A histidine, with one arginine beside it and another a helical turn earlier, marked the site on this target, a MarR family DNA-binding transcriptional regulator from Thermomonosporaceae. The binder was a nanobody (VHH). All structures and outcomes here came from computation, not experiment.

Target sequence: MDDAGAPLEPRELRAWMAFLAAGHLIEHEVERQLKRDGGLSHPEFEVLLRLSAAEGERMRMSDLAREVMVSKSRLTYQVTQLERAGLVKRTACESDRRSVWAELTDAGTAALAAVRPGHREVVREVLIEVLTPEEIDLLGDALSRVAGRLRER

Starting nanobody: EVQLVESGGRLVRTGGSLRLSCAASGFTPSIYAMGWFRQAPGKEREVVAAIDLWWEDATHASFVKGRFTISRDNAKNTVYLQMNSLKPEDTAVYYCAASRGFGFTKVESYDYWGQGTQVTVSS

Here is the predicted structure of the unmutated complex.
Amino acid sequence: MDDAGAPLEPRELRAWMAFLAAGHLIEHEVERQLKRDGGLSHPEFEVLLRLSAAEGERMRMSDLAREVMVSKSRLTYQVTQLERAGLVKRTACESDRRSVWAELTDAGTAALAAVRPGHREVVREVLIEVLTPEEIDLLGDALSRVAGRLRER
Amino acid sequence: EVQLVESGGRLVRTGGSLRLSCAASGFTPSIYAMGWFRQAPGKEREVVAAIDLWWEDATHASFVKGRFTISRDNAKNTVYLQMNSLKPEDTAVYYCAASRGFGFTKVESYDYWGQGTQVTVSS
């Protein structure tokens, strides 16, 4: 059968719509938790988290933008907000004048620690506890394949 | 370039303790987990413990029964495995590994591996 341009089958459409709806609703719940527990937006939290996991707790702005999958200008805005709050600092790269380091401060580490327990609990409540162990495994495997294929591009 | 260097493996007596270290450098920004794996002669490599770098949660294999503890030193970018109440069946080469993926306990989800450190537990 020629499938070129064919509409999604009902089971495919249901899966797609459920993925989008769940993604949006979960994002909303996570944002509420981060704001409540630490005054952080989700993008700000992701910046802090990526820096905490990086060698030396710092990252070049270009690498960080790639990690959080945003434009350099959007990242600059986020890092500026975090720097004003004392959670991140920027320093010039001595070996490359066009590069700037973003570095986690002690206050940034503390802010991240303050929101982590609640963040873990919201993920558990809105996603993990809703699913069976088998569904958790299948979800992880399936979405990892999708992400992997897109990262190869 | 990601580099993982294990150290601390040696000969110990049954019931003894040992602490393994894994010094990590050159991480790509997409590393999400680090773990300890082991391989005894003629056996397949198996997870011992893993720690996620998002929430710093640890997961331990059931066969260690609370005897081993994985931990991370954020300041030194080092991951440790504290091994207590060692048994002869713990004899193996222990590997440090890092994952770009989301599966903490699956060998195939780990992309970077150290060279291994030998732990031998005598009776």

Numbering runs sequentially along each chain rather than by an antibody scheme. Each variant was compared with the baseline, the best design so far. The first baseline was the starting nanobody, which could not be placed reliably on the target.

## Variant 1: positions 26, 27, 29 and 57

Mutating glycine 26 to leucine, phenylalanine 27 to methionine and proline 29 to tryptophan in CDR1, with aspartate 57 to arginine in CDR2, was predicted to be harmful. Neither design had a reliable pose, so contacts offered no explanation.

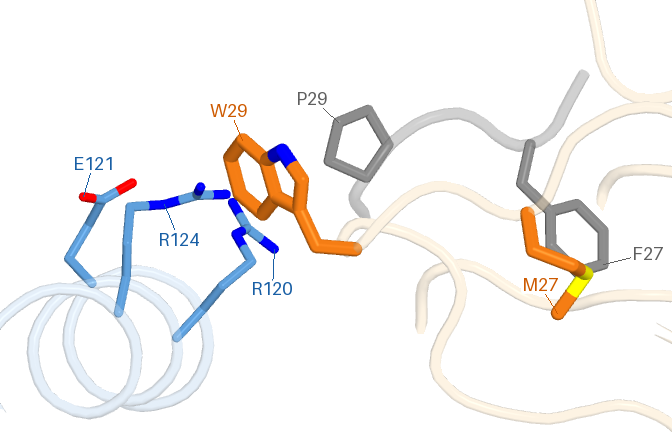
Proline 29 to tryptophan and phenylalanine 27 to methionine near target Arg120, Glu121 and Arg124, with the old binder laid onto the new pose (old side chains gray, new orange, target blue). These views use one predicted model apiece and draw its polar contacts as dashes; the text counts only contacts that most of the models share.

## Variant 2: position 57

Aspartate 57 to glutamate was predicted to be harmless but no improvement. The longer side chain kept its charge, and the placement stayed uncertain.

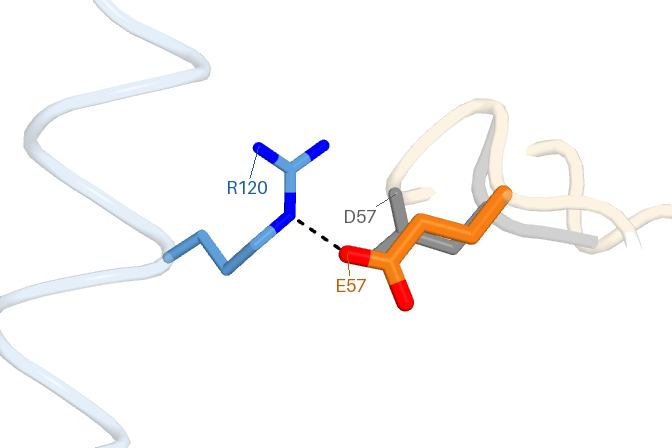
Aspartate 57 to glutamate beside target Arg120.

## Variant 3: position 54

The calculation disfavored tryptophan 54 to glutamate in CDR2. Losing a large hydrophobic surface may have mattered, but there was no trustworthy pose to support that reading.

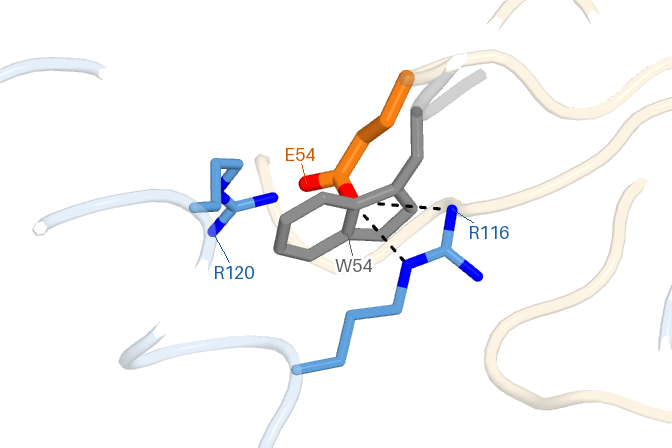
Tryptophan 54 to glutamate near target Arg116 and Arg120, with the old binder laid onto the new pose.

## Variant 4: positions 26, 32, 53 and 57

Together, glycine 26 to glutamine, tyrosine 32 to phenylalanine, leucine 53 to arginine and aspartate 57 to alanine were predicted to be neutral. In CDR2, Arg53 rested against target Ala53 and formed a salt bridge with target Glu67, while the other new residues made no consistent contact. The combination was not kept.

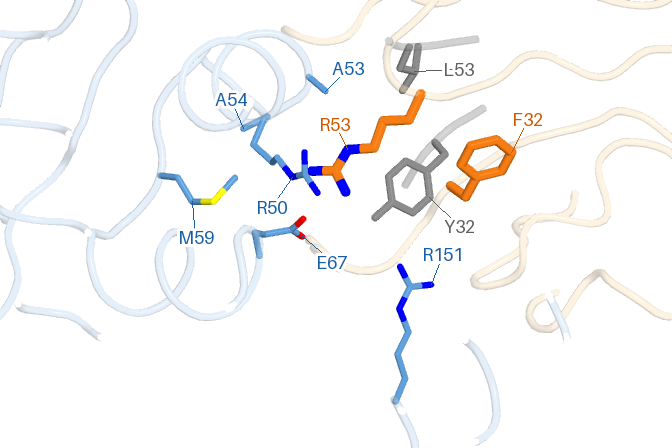
Leucine 53 to arginine and tyrosine 32 to phenylalanine, with target Arg50, Ala53 and Glu67.

## Variant 5: position 26

Glycine 26 to arginine was expected to hurt. It put a long, positive side chain in CDR1, but with both poses uncertain, the cause remained unclear.

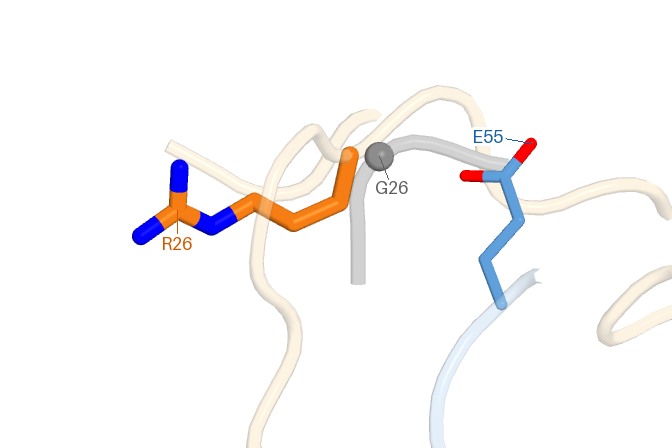
Glycine 26 to arginine near target Glu55.

## Variant 6: position 29

Proline 29 to phenylalanine brought a predicted loss. The aromatic ring left the nanobody without a settled placement, so there were no contacts to interpret.

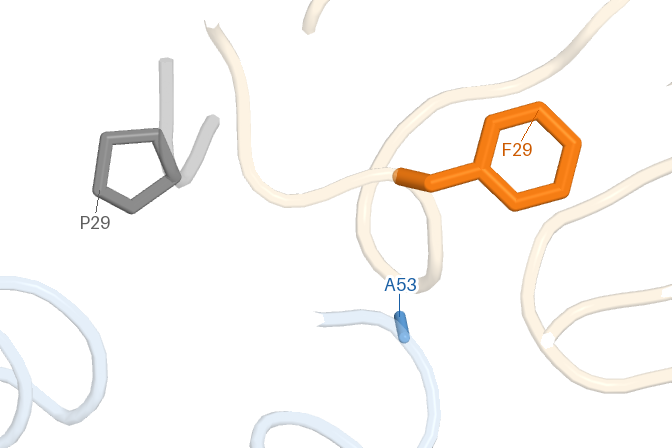
Proline 29 to phenylalanine near target Ala53, with the old binder laid onto the new pose.

## Variant 7: position 55

Tryptophan 55 to tyrosine in CDR2 was predicted to be helpful, and it became the baseline. The nanobody now had a defined pose, with Tyr55 lying against the target's helical Arg116, His119 and Arg120 and hydrogen bonding to His119. The smaller ring may have fitted this patch better while offering a hydroxyl to its polar surroundings.

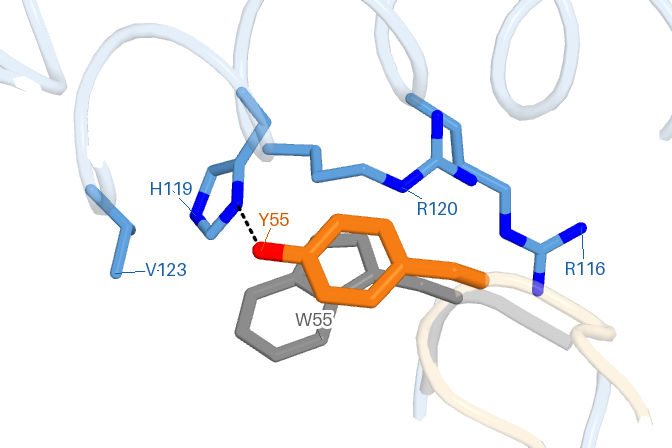
Tryptophan 55 to tyrosine among target Arg116, His119, Arg120 and Val123.

## Variant 8: position 55

Tyrosine 55 to glutamate was strongly disfavored by the calculation. The defined pose disappeared, and with it the packing and hydrogen bond at target His119. An acid might seem suited to the flanking arginines, but charge apparently could not replace the ring.

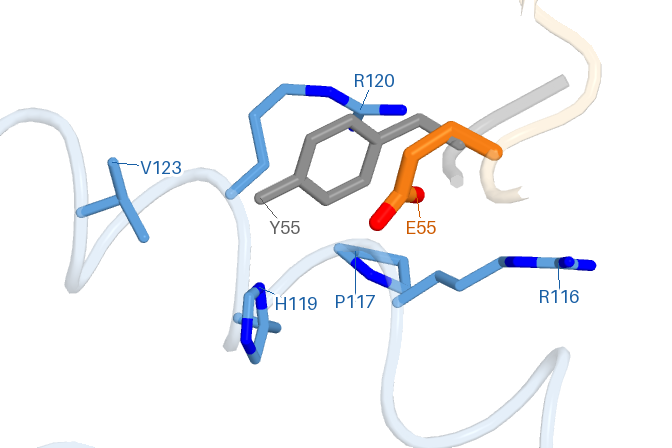
Tyrosine 55 to glutamate, laid onto the earlier pose, with target Arg116, His119 and Arg120.

## Variant 9: position 55

A large predicted loss followed from mutating tyrosine 55 to aspartate. The placement again became unreliable, probably because a short acid could not cover the helix surface as tyrosine had.

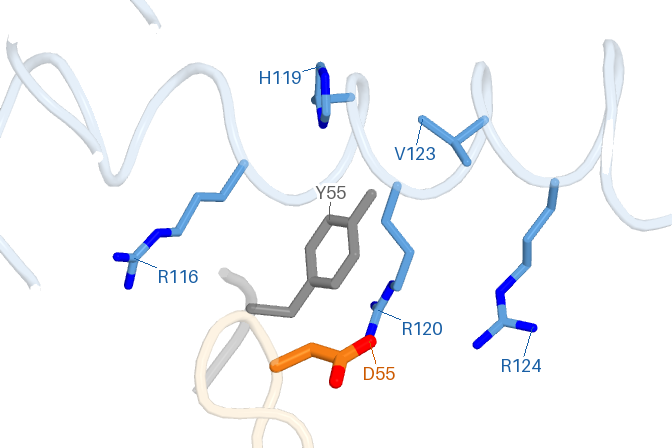
Tyrosine 55 to aspartate near target Arg116, His119 and Arg120.

## Variant 10: position 30

Serine 30 to aspartate in CDR1 was expected to hurt badly. Ser30 had only grazed target Arg50, Met59 and Glu67, yet the variant had no dependable pose. Repulsion from Glu67 was one plausible cause.

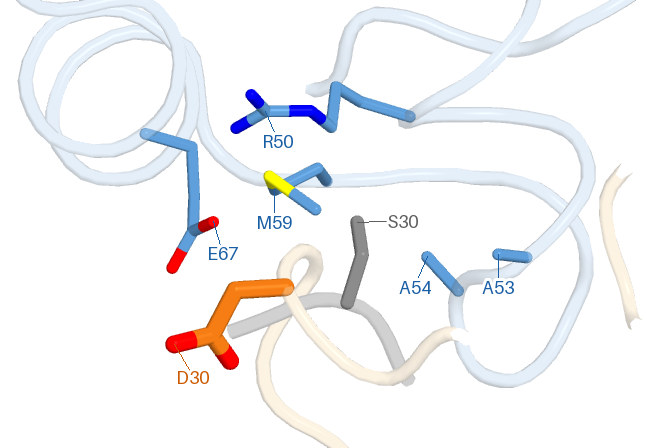
Serine 30 to aspartate, laid onto the earlier pose, with target Arg50, Met59 and Glu67.

## Variant 11: positions 27, 30, 32 and 55

Combining phenylalanine 27 to tyrosine, serine 30 to alanine, tyrosine 32 to valine and tyrosine 55 to phenylalanine was predicted to be harmful. Tyr27 gained packing against target Met59 and Asp63, and the Ala30 backbone hydrogen bonded to target Glu67. However, Val32 lost the tyrosine's packing and hydrogen bond with target Arg50. Phe55 stayed on the target helix, with a backbone hydrogen bond to Arg120, but no longer hydrogen bonded to His119. The losses may have outweighed the gains, though no single mutation could be blamed.

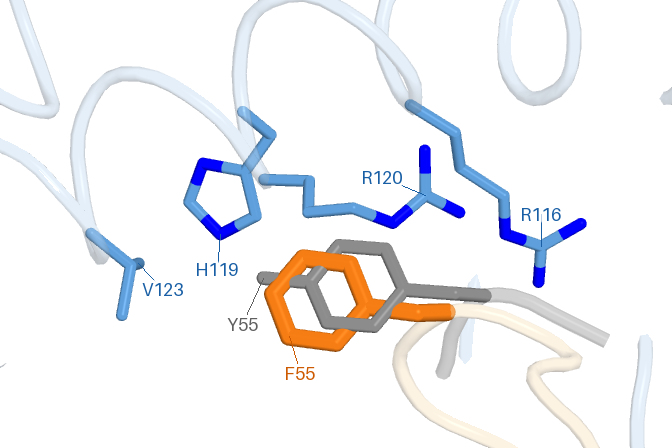
Tyrosine 55 to phenylalanine with target Arg116, His119, Arg120 and Val123.

## Variant 12: position 29

Proline 29 to glycine gave a large predicted gain and joined Tyr55 in the baseline. Like proline, glycine only skimmed target Met59 and Glu67, now also brushing Ala53 and Ala54. The larger changes were next door: the Phe27 backbone hydrogen bonded to target Glu55, Ser30 settled against target Ala53, and Ile31 formed a backbone-to-backbone hydrogen bond with that alanine. Removing proline's rigid ring probably let CDR1 lie closer, which a bulky phenylalanine may not have allowed.

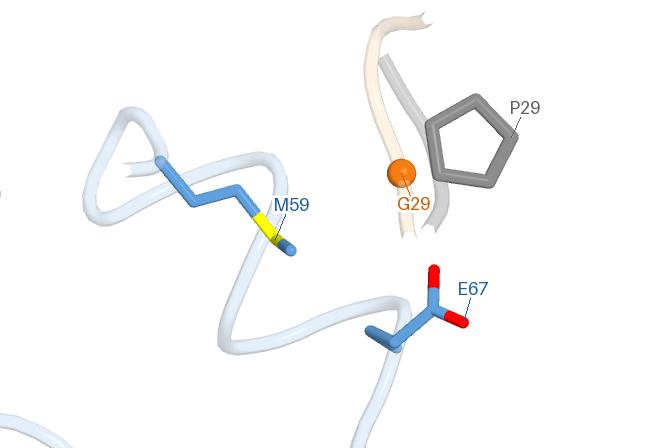
Proline 29 to glycine near target Met59 and Glu67.

## Variant 13: position 31

Isoleucine 31 to leucine made little predicted difference and was not kept. The hydrogen bond with target Ala53 survived, as expected for a contact between backbones. Nearby, Ser30 traded its hydrogen bond to the target's Arg50 backbone for one to Glu67, and binder Leu53 came to rest on target Ala53.

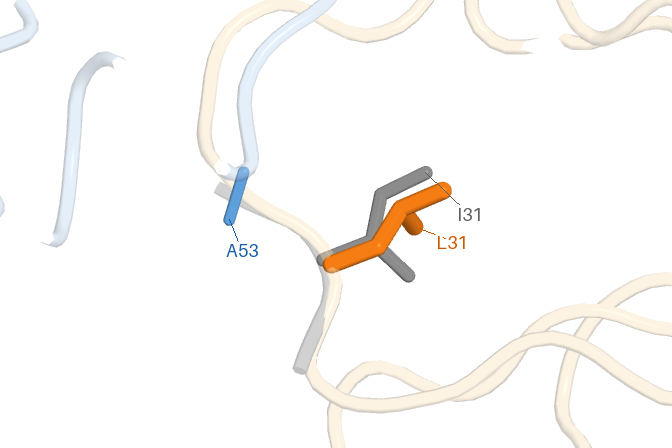
Isoleucine 31 to leucine beside target Ala53.

## Variant 14: positions 31, 53, 54 and 109

The set of isoleucine 31 to valine, leucine 53 to histidine, tryptophan 54 to isoleucine and serine 109 to aspartate was favored by the calculation, and all four entered the baseline. His53 and Ile54 preserved the backbone hydrogen bonds to target Arg116. Ile54 kept tryptophan's packing against target Leu49 but not His119. Val31 lost the backbone bond with target Ala53, and Asp109 in CDR3, like the serine, made no lasting contact.

Meanwhile, Ser30 released the target's Arg50 backbone and hydrogen bonded to Glu67 through both backbone and side chain. That rearrangement may have contributed, but the gain could not be assigned to any one mutation.

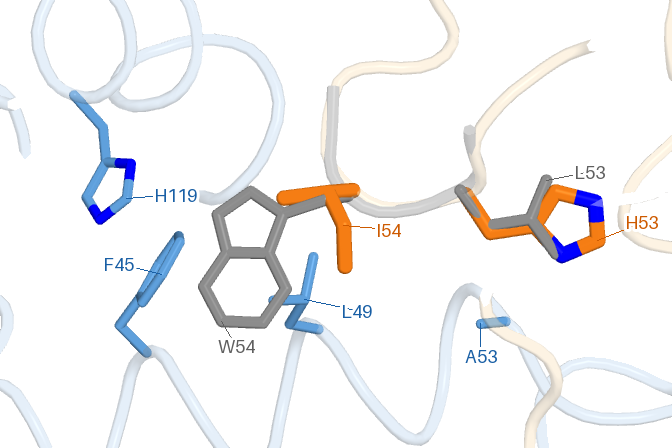
Tryptophan 54 to isoleucine and leucine 53 to histidine, with target Phe45, Leu49, Ala53 and His119.

## Variant 15: position 54

Mutating isoleucine 54 to alanine was expected to hurt. The backbone bond to target Arg116 remained, but packing against target Leu49 vanished, suggesting that a methyl group was too short. Ser30 also lost its backbone bond to target Glu67, and framework residues Arg72 and Asn77 lost their contacts with target Ser52 and Glu55, respectively.

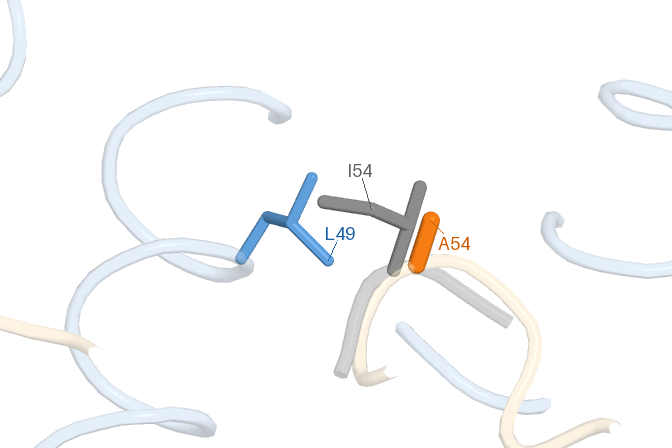
Isoleucine 54 to alanine beside target Leu49.

## Variant 16: position 57

Aspartate 57 to serine was a predicted loss. Asp57 had formed a salt bridge with target Arg120, which serine hardly reached, so the missing charge was the likely cause. Tyr55 also slipped off target Arg116, and Ser30 exchanged its backbone bond to target Glu67 for a bond to the Arg50 backbone.

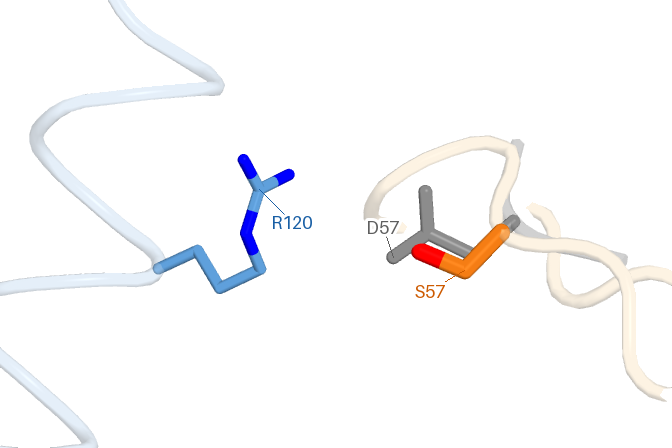
Aspartate 57 to serine beside target Arg120.

## Variant 17: position 30

Serine 30 to threonine was predicted to be harmless, leaving the baseline unchanged. Threonine, which also carries a hydroxyl, kept the packing against target Arg50 and Ala53 and the side-chain hydrogen bond to Glu67, though not the backbone one.

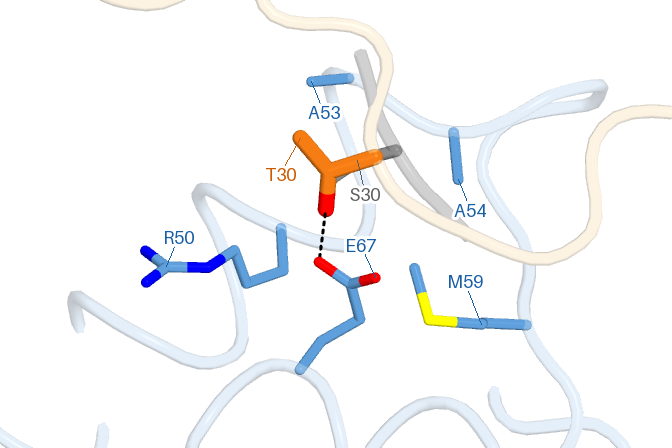
Serine 30 to threonine with target Arg50, Ala53 and Glu67.

## Variant 18: position 30

The calculation was about indifferent to mutating serine 30 to glycine, and serine stayed. Glycine gave up the packing and hydrogen bonds, making only glancing contact with target Ala53, Ala54, Met59 and Glu67. The contacts did not explain why this cost so little.

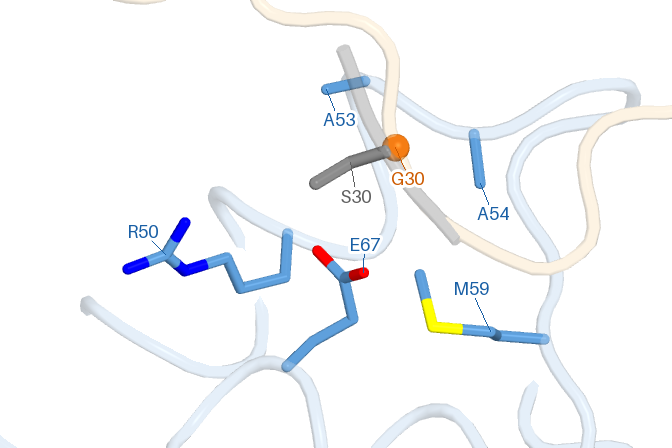
Serine 30 to glycine with target Arg50, Ala53 and Glu67.

## What the target wants

The best design was variant 14, carrying Gly29, Val31, His53, Ile54, Tyr55 and Asp109. It was a large predicted gain over the start, with a confidently modelled interface.

Final nanobody: EVQLVESGGRLVRTGGSLRLSCAASGFTGSVYAMGWFRQAPGKEREVVAAIDHIYEDATHASFVKGRFTISRDNAKNTVYLQMNSLKPEDTAVYYCAASRGFGFTKVEDYDYWGQGTQVTVSS

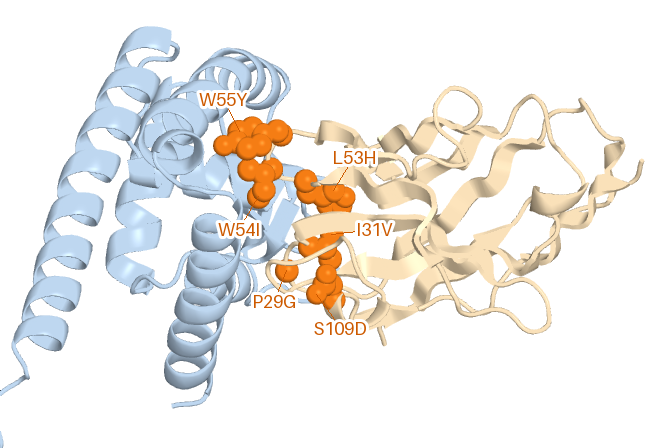
The whole final complex, with the target pale blue, the binder pale orange and side chains that differ from the start as orange spheres.

In CDR2, the predictions favored tyrosine at 55 against target His119, and a hydrophobic side chain at 54 large enough to reach target Leu49. They placed acids at 56 and 57, forming salt bridges with target Arg116 and Arg120, respectively. CDR3 added a salt bridge from Arg100 to target Glu67 and packing from Phe102 against target Ser144, although positions 56, 100 and 102 were never varied.

In CDR1, the predictions favored glycine at 29 and a small, uncharged residue at 30, while tolerating an aliphatic swap at 31. They argued against an acid at 30 or 55, alanine at 54 and serine in place of the acid at 57. With less structural support, they also disfavored arginine at 26, phenylalanine at 29 and glutamate at 54.